Engineer: The site has a serine at the very end of a helix, just before the chain turns through a glycine. The target is a helix-turn-helix domain protein from Eubacteriales, and the binder is a nanobody, numbered sequentially along its chain.

Target: MKIKQDKRRFDFHDIGLAIKRAREASGMTQEQLAYIVDRAPRTIMYNENDGQHPSLNTFYQMVTMFDISVDQYFYPSKNKGTIP

Starting nanobody: QVQLVESGGGLVQTGGSLRLSCAASGRTFSRAGMGWFRQAPGKEREFVSSINSGGLYTFYANSVKGRFTISRDNAKNTVYLQMNSLKAEDTAVYYCAAPSGPPYFSLNEENYDYWGQGTQVTVSS

Predicted complex (target, then binder):
Amino acid sequence: MKIKQDKRRFDFHDIGLAIKRAREASGMTQEQLAYIVDRAPRTIMYNENDGQHPSLNTFYQMVTMFDISVDQYFYPSKNKGTIP
Amino acid sequence: QVQLVESGGGLVQTGGSLRLSCAASGRTFSRAGMGWFRQAPGKEREFVSSINSGGLYTFYANSVKGRFTISRDNAKNTVYLQMNSLKAEDTAVYYCAAPSGPPYFSLNEENYDYWGQGTQVTVSS
């Protein structure tokens, strides 16, 4: 067997928490963020607290809104402290 | 140093319009978000509007939503507040403000470190 299925699942919990921290530091409620990205407040709550994946567009809006770097979540490294 | 200079204030009748400008100096400032705040005599300074560094995301206090529009021109290091359908309760000194770091899209006065001198807006009936 030369080819294996990639069975990895993305864990949104850490990015969801980063979004939550940025929103809270900005003084913004979940309702206010939901309005900006045109979603229900409950959807924002699930993204932030329960690691529920947002749609790609909503994810883009939220991370660019708060200038959240996503590189560390997609490309973790064993030697992260020594990589630029 | 970052310096902020507001302009465009004045006296206007109810229902009228004004456009405030906030000119900024400094490279760091041109890559930061901006906020507008206002203070009426005898009242606490209050949030009016904010815009993120890229200019795509804006927020408004409920009292001004639909009447005021924030925008920015990063090439000119300038932020604007277009104020339409002005009411007597909009009378205040308007301040622009900028953070020195994240969060750059904030509703909280405490996240803003640089403040302009303010420009007076007076709405008469």
């Amino acid at each position: 067997m030369k080819i294996k299925q990639d069975k990895r699942r993305f864990d949104f919990h850490d990015i969801g928490l980063a979004i939550k921290r940025a929103r809270e530091a900005s003084g913004m409620t979940q309702e206010q963020l939901a309005y900006i990205v045109d979603r229900a407040p409950r959807t924002i709550m699930y993204n932030e607290n329960d690691g529920q994946h947002p749609s790609l567009n909503t994810f883009y809006q939220m991370v660019t809104m708060f200038d959240i770097s996503v590189d560390q979540y997609f490309y973790p490294s064993k030697n992260k402290g020594t990589i630029p | 140093q970052v310096q902020l200079v507001e302009s465009g204030g004045g006296l206007v009748q109810t229902g009228g319009s004004l456009r405030l400008s906030c000119a900024a100096s400094g490279r760091t400032f041109s890559r930061a978000g901006m906020g507008w705040f206002r203070q009426a005599p005898g009242k606490e300074r209050e949030f009016v509007s904010s815009i993120n560094s890229g200019g795509l995301y804006t927020f408004y206090a409920n009292s001004v939503k639909g009447r005021f529009t924030i925008s920015r021109d990063n090439a000119k290091n300038t932020v604007y507040l277009q104020m339409n359908s002005l009411k007597a309760e909009d009378t205040a000194v308007y301040y622009c403000a900028a953070p020195s770091g994240p969060p750059y899209f904030s509703l909280n006065e405490e996240n803003y470190d640089y403040w302009g001198q303010g420009t007076q807006v007076t709405v008469s009936s």

How do they meet?

Analyst: All structures and outcomes here are computer predictions, with none confirmed by experiment. That serine, target S26, hydrogen-bonds with binder F105, S106 and L107 in CDR3. F105 also rests against target M28, I36 and M65, while CDR2 contributes Y57 and F59.

Engineer: What happens with F59L, S106F and L107Y together?

Analyst: Binder F59 lies against target Q32. S106 hydrogen-bonds to the backbone of target S26, and L107 pairs backbones with S26 while touching G27 and M28. The mutant underperforms in silico, and no reliable pose emerges. Two new rings may crowd the turn, though the three edits cannot be separated.

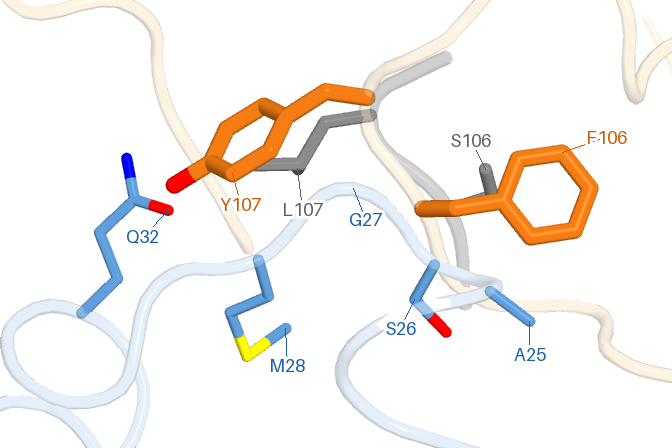
Binder L107Y and S106F are overlaid on the parent's pose near target S26, G27 and M28, with old side chains gray, new ones orange and target residues blue. Throughout, dashed lines are the polar contacts of just the one model drawn; a bond that most other predictions lack is treated as absent in the text.

Engineer: And P99I, Y104K and L107K, all in CDR3?

Analyst: P99 has no lasting target contact, Y104 grazes target D67, and L107 lines the turn. This mutant is expected to be a stronger binder and becomes the parent. K104 forms a salt bridge with D67, and K107 keeps the S26 backbone bond, adding one to G27's backbone. I99 stays off the target. Binder F105 trades target I36 for F66, and N111 loses a bond to target A25. The lysines' polar contacts are a plausible cause, but neither is isolated.

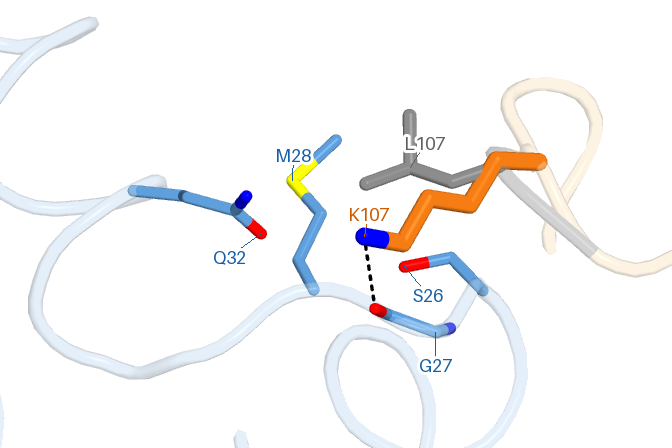
Binder L107K is shown beside target S26, G27, M28 and Q32.

Engineer: How do Y57V, S106G and N111P fare?

Analyst: Y57 covers target I36, Q61 and M65, S106 bonds to S26, and N111 now only brushes A25 and S26. The mutant underperforms badly in silico, with no trustworthy placement. Valine probably cannot span the tyrosine's patch, glycine has no hydroxyl, and proline may distort CDR3.

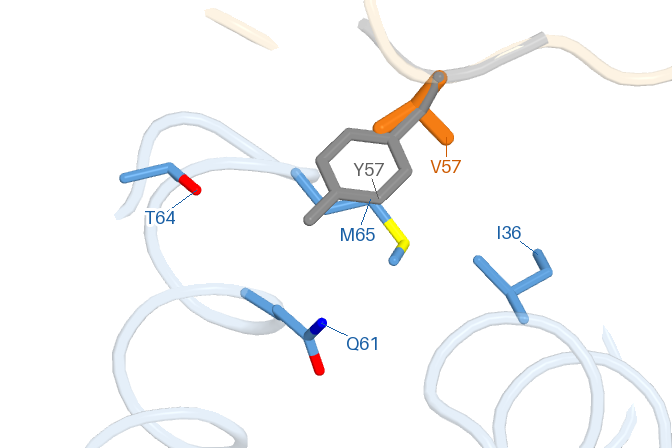
Binder Y57V is overlaid on the parent's pose by target I36, Q61 and M65.

Engineer: What about R31E, N52P and S106A?

Analyst: R31, in CDR1, skims target D67. N52, in CDR2, hydrogen-bonds to target M65's backbone, as S106 does to S26's. The prediction is a much weaker binder whose position is uncertain. Proline and alanine lack side-chain hydrogen-bonding groups, and glutamate could repel D67.

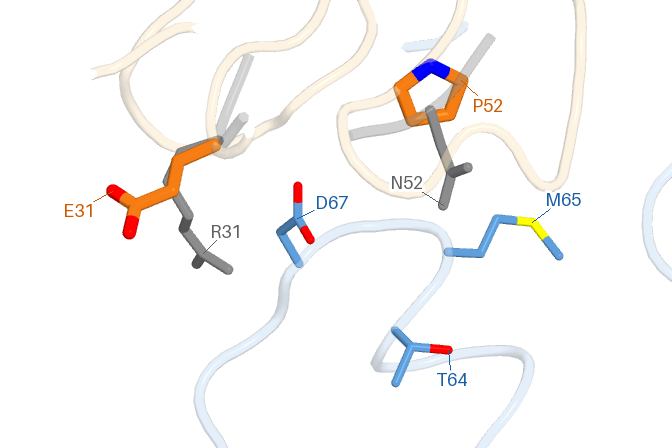
Binder N52P and R31E appear with target T64, M65 and D67.

Engineer: Suppose CDR2 keeps its rings, with Y57H and F59Y?

Analyst: Y57 sits on target I36, Q61 and M65, and F59 on Q32. In silico, the pair underperforms by a wide margin and has no dependable pose. Histidine's smaller, more polar ring may suit the isoleucine and methionine poorly, although the added hydroxyl at 59 could also matter.

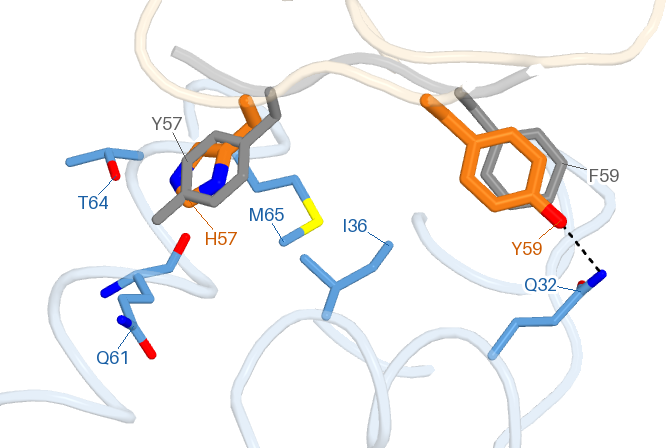
Binder Y57H and F59Y are drawn with target Q32, I36, Q61 and M65.

Engineer: What do S106R and N108D do?

Analyst: Binder S106 and N108 bond to the backbones of target S26 and A25, respectively. A far weaker binder is expected, and its docking is unresolved. A helix end exposes carbonyl oxygens, which favor hydrogen-bond donors and tend to disfavor aspartate. Arginine can donate, but may be too large for the serine's place.

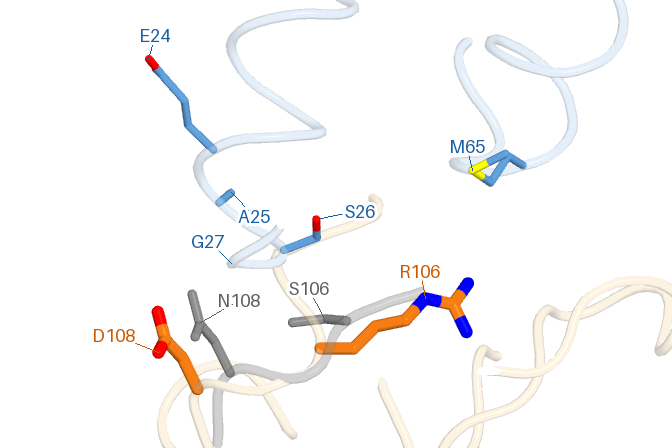
Binder S106R and N108D are overlaid on the parent's pose near target E24, A25 and S26.

Engineer: And P103S with N108A?

Analyst: P103 nestles against target A22 and S26, while N108 bonds to A25's backbone. This mutant heavily underperforms in silico, leaving no clear contacts to inspect. Serine gives up proline's rigidity and nonpolar ring, and alanine gives up a donor, so either could be responsible.

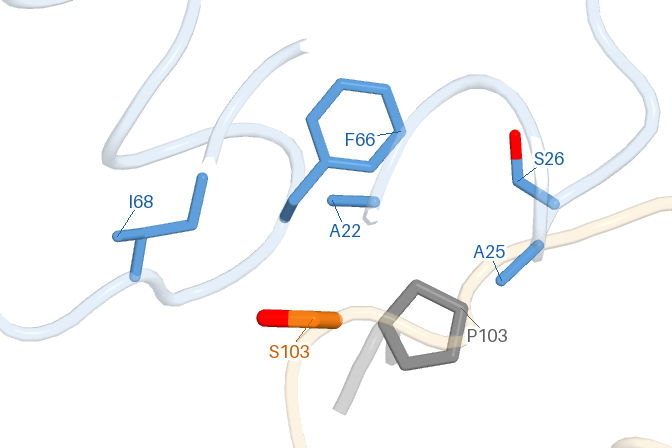
Binder P103S is overlaid on the parent's pose by target A22, S26 and F66.

Engineer: How about Y57F, F59N and K104R?

Analyst: Y57 contacts target I36, Q61 and M65, F59 contacts Q32, and K104 pairs with D67. The mutant is expected to bind much more weakly and finds no convincing pose. Arginine preserves the charge, so I suspect the lost ring at 59 or hydroxyl at 57, without being able to clear K104R.

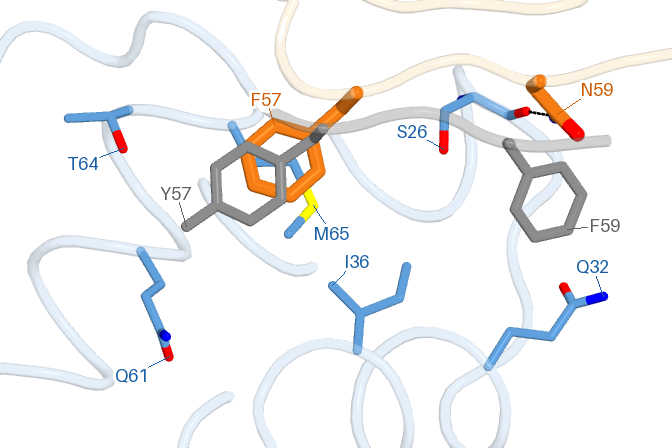
Binder Y57F and F59N are shown with target Q32, I36, Q61 and M65.

Engineer: What comes of Y57L and K107R?

Analyst: Y57 occupies that same patch, and K107 bonds to the backbones of target S26 and G27. The mutant falls far short of the parent in silico, without a settled orientation. Leucine is hydrophobic, but perhaps lacks tyrosine's reach and flat face. The arginine's share is unknown.

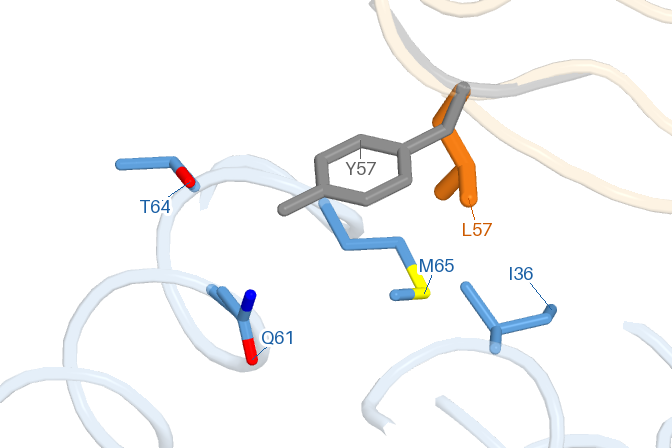
Binder Y57L is overlaid on the parent's pose near target I36, Q61 and M65.

Engineer: And R31K with S106L?

Analyst: R31 is only marginally in touch with target D67, whereas S106 both lies against S26 and bonds to it. The expected result is a much weaker binder with no credible pose. Lysine retains a peripheral charge, so replacing the small hydroxyl side chain with leucine seems the likelier cause.

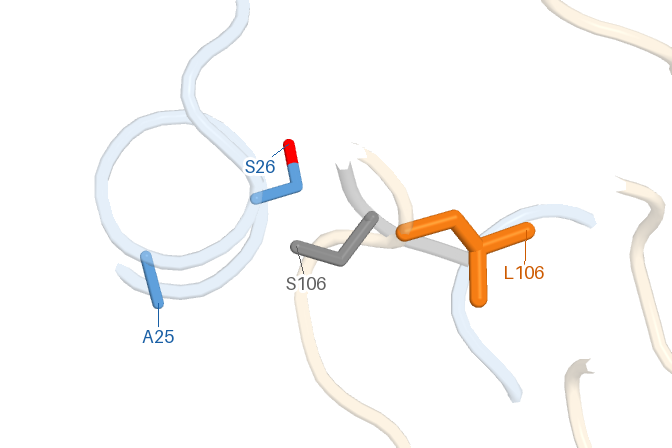
Binder S106L is overlaid on the parent's pose beside target A25 and S26.

Engineer: What if R31K comes with P102G and K107L?

Analyst: R31 grazes target D67, P102 grazes F66, and K107 holds the S26–G27 turn. In silico this mutant is about level with the parent, which stays. K31 still skims D67, and G102 has no steady contact. L107 keeps the S26 backbone bond and touches M28, but drops the bond to G27. Binder N108 and N111 gain bonds to the S26 and A25 backbones, while K104 loses its salt bridge. Gains may offset losses. R31K is tolerated here, which adds to the suspicion on S106L.

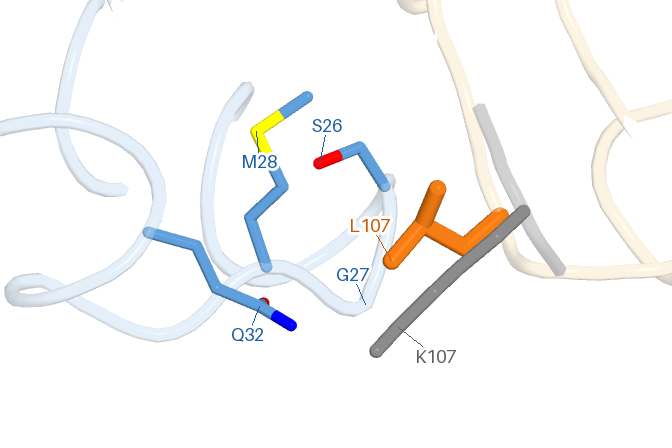
Binder K107L appears next to target S26, G27 and M28.

Engineer: What does Y57F do alone?

Analyst: It removes just the hydroxyl from the ring lying on target I36, Q61 and M65. The mutant underperforms in silico, and its placement becomes unreliable. So the hydroxyl appears to matter, but the contacts do not explain why, since the parent shows no hydrogen bond from it.

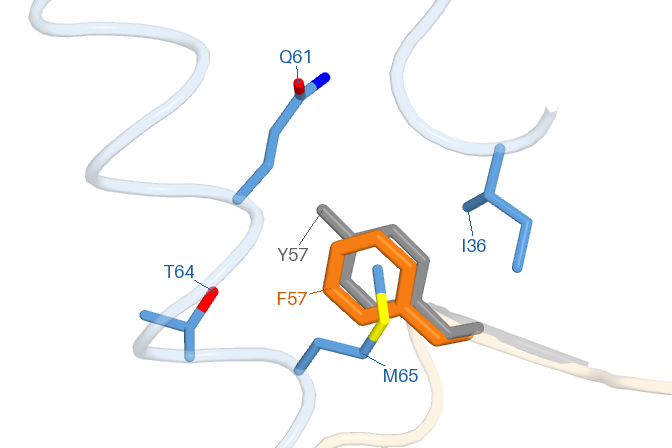
Binder Y57F is drawn against target I36, Q61, T64 and M65.

Engineer: How do P102V and N108R turn out?

Analyst: P102 just reaches target F66, and N108 bonds to A25's backbone. The mutant outperforms the parent by a large margin in silico, and both edits carry forward. V102 lightly touches target A22, F66, D67 and I68, and R108 lies along S26 and G27. Binder N52 gains a bond to target T64's backbone, and P103 now meets F66. Valine may let the loop settle, and arginine's charge may suit the helix end, but the credit cannot be divided.

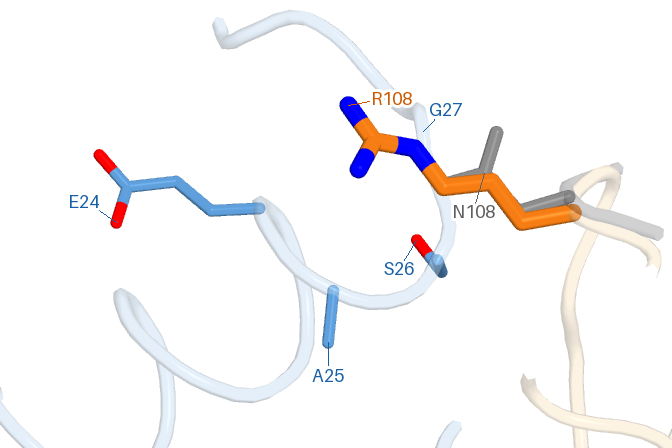
Binder N108R is shown with target E24, A25, S26 and G27.

Engineer: From that parent, what about P103V, S106I and N111Q?

Analyst: P103 fits against target A22, A25, S26 and F66. S106 keeps its S26 bond, and N111 brushes A25 and S26. This is expected to be a far weaker binder, and its pose is indeterminate. Losing proline's constraint or serine's hydroxyl probably matters more than lengthening the peripheral amide.

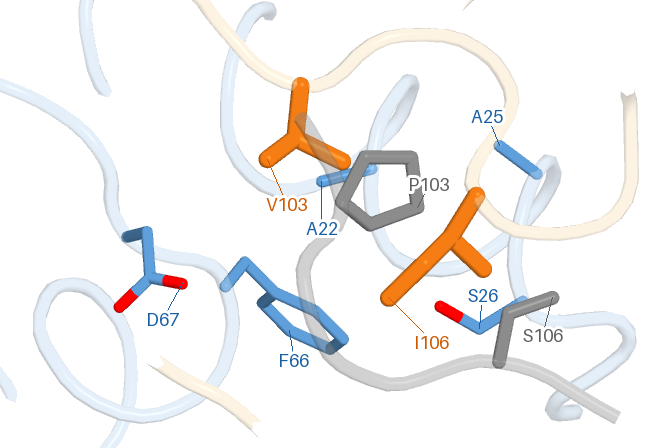
Binder P103V and S106I appear near target A22, A25, S26 and F66.

Engineer: And Y57D with F105I?

Analyst: Y57 now rests on target I36 and M65, and F105 on M28, M65 and F66. The mutant underperforms severely in silico, with no well-defined complex. Both rings cover hydrophobic surface, where aspartate would be costly to bury and isoleucine would probably fill less space.

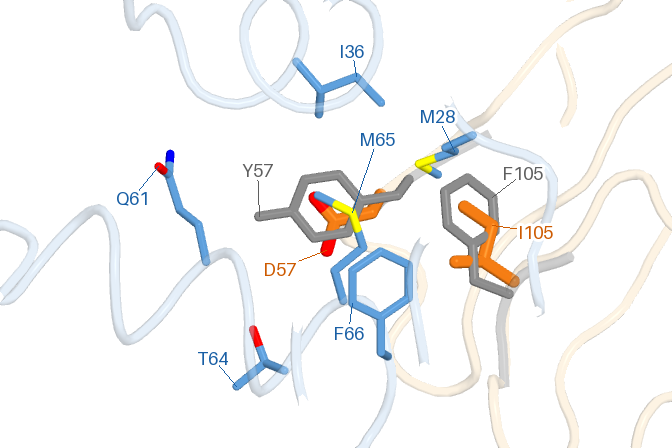
Binder F105I and Y57D are drawn with target M28, I36, M65 and F66.

Engineer: What happens with S53K and K104F?

Analyst: S53, in CDR2, is at the fringe of target D67. K104 forms the salt bridge with D67 and pairs backbones with F66. Much weaker binding is predicted, and the pose is in doubt. Phenylalanine cannot complement the aspartate, and a lysine at 53 may crowd the site rather than substitute. Since an earlier mutant lost the bridge and held level, charge may not be the whole explanation.

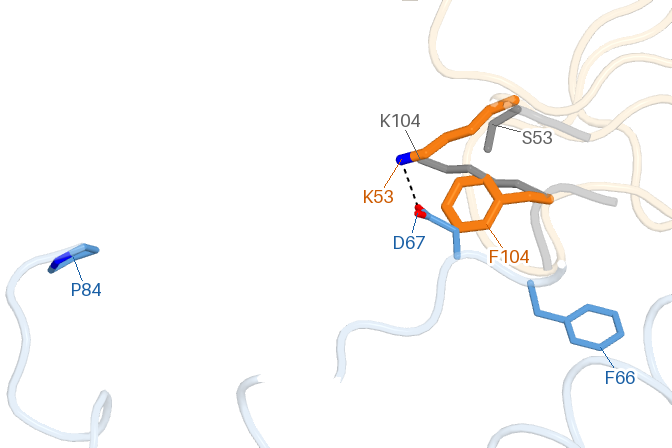
Binder K104F and S53K are shown near target F66 and D67.

Engineer: How about S106V, K107L and R108S?

Analyst: All three line the target's turn. S106 bonds to S26, K107 to S26, G27 and now Q32, and R108 lies on S26 and G27. The mutant greatly underperforms in silico and cannot be placed with confidence. Leucine at 107 is tolerated in other designs, which points toward the lost hydroxyl at 106 or the shortened side chain at 108.

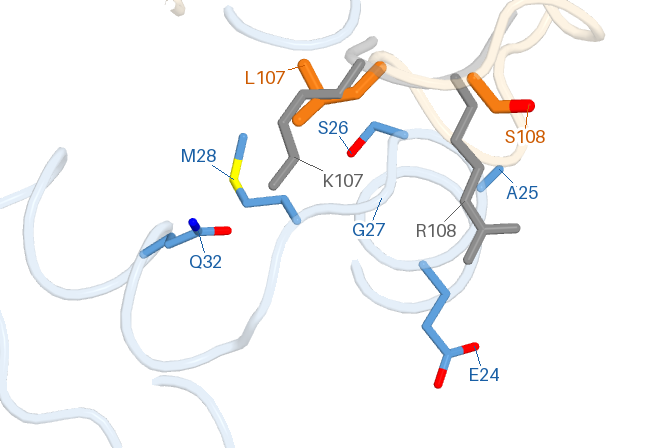
Binder K107L and R108S are overlaid on the parent's pose by target S26, G27 and Q32.

Engineer: What does F59W do by itself?

Analyst: In this parent, F59 touches target M28 and Q32. The mutant is expected to be a stronger binder, and it becomes the parent. W59 stretches across S26, G27 and M28, although binder K107 loses its bond to G27's backbone. Glycine leaves the main chain exposed, and the broad indole probably covers it better than a phenyl ring does.

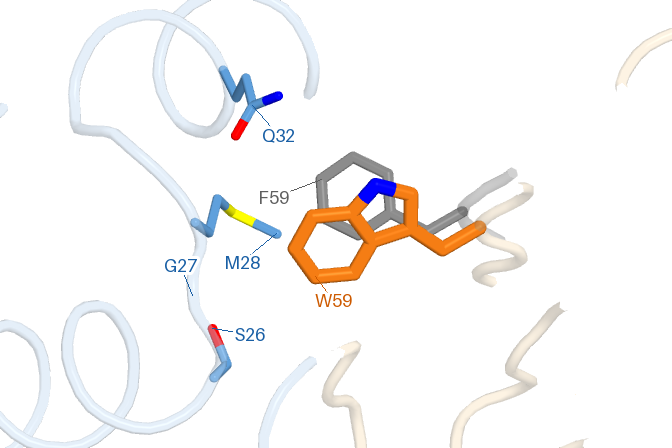
Binder F59W is drawn beside target S26, G27, M28 and Q32.

Engineer: And R108Y by itself?

Analyst: R108 runs along target S26 and G27. In silico, the mutant underperforms that parent by a long way. Y108 keeps both contacts and adds A25, binder V102 presses closer to target A22 and I68, and K104 rests on F66. However, binder N52 loses its bond to T64, and K104 its backbone bond to F66. The ring may shift the binder enough to break those bonds, or the positive charge may be missed at the helix end. More touching evidently need not mean a better fit.

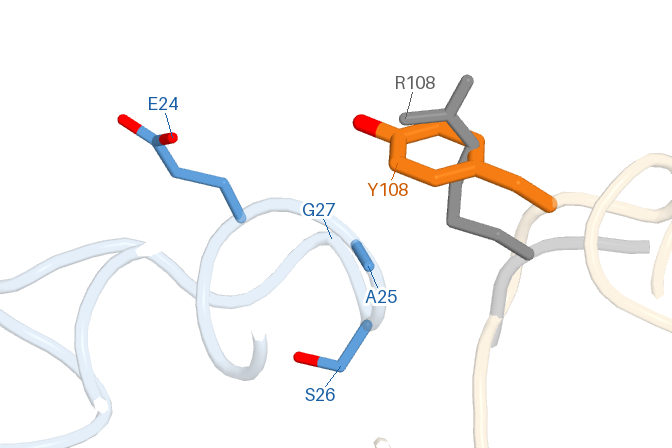
Binder R108Y appears with target E24, A25, S26 and G27.

Engineer: Which design comes out best overall?

Analyst: The one carrying F59W, P99I, P102V, Y104K, L107K and N108R. It far outperforms the starting nanobody in silico, with a confidently predicted interface.

Final nanobody: QVQLVESGGGLVQTGGSLRLSCAASGRTFSRAGMGWFRQAPGKEREFVSSINSGGLYTWYANSVKGRFTISRDNAKNTVYLQMNSLKAEDTAVYYCAAISGVPKFSKREENYDYWGQGTQVTVSS

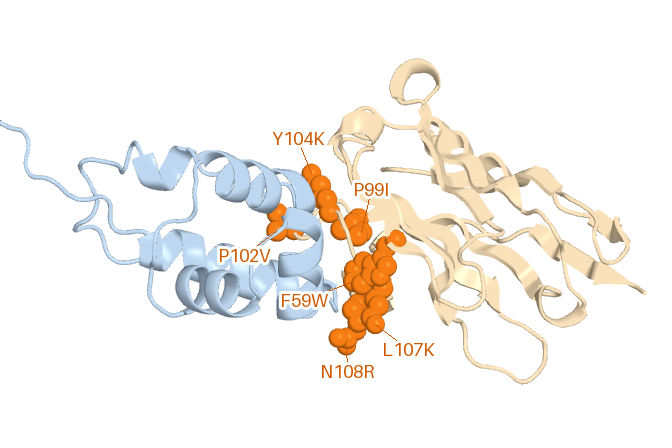
The final complex shows the target in pale blue and the binder in pale orange, with side chains that differ from the start as orange spheres.

Engineer: So what does this target want from a binder?

Analyst: The predictions favor hydrogen bonds to its exposed backbone, with rings covering the surface nearby. At target S26 and G27, that means a small hydroxyl at binder 106, a backbone bond from 107, which can be lysine or leucine, arginine at 108 and tryptophan at 59. The hydrophobic surface of target M28, I36, M65 and F66 suits Y57 and F105, with P103 fitted against A22 and F66 and V102 lightly touching alongside. Binder N52 bonds to the T64 and M65 backbones, and K104 complements target D67.

Single edits give the firmest guidance, favoring tryptophan over phenylalanine at 59, tyrosine over phenylalanine at 57 and arginine over tyrosine at 108. The predictions also argue against replacing S106 or P103, shrinking the rings, or putting acidic groups by the helix end or D67, though those warnings all rest on combined edits.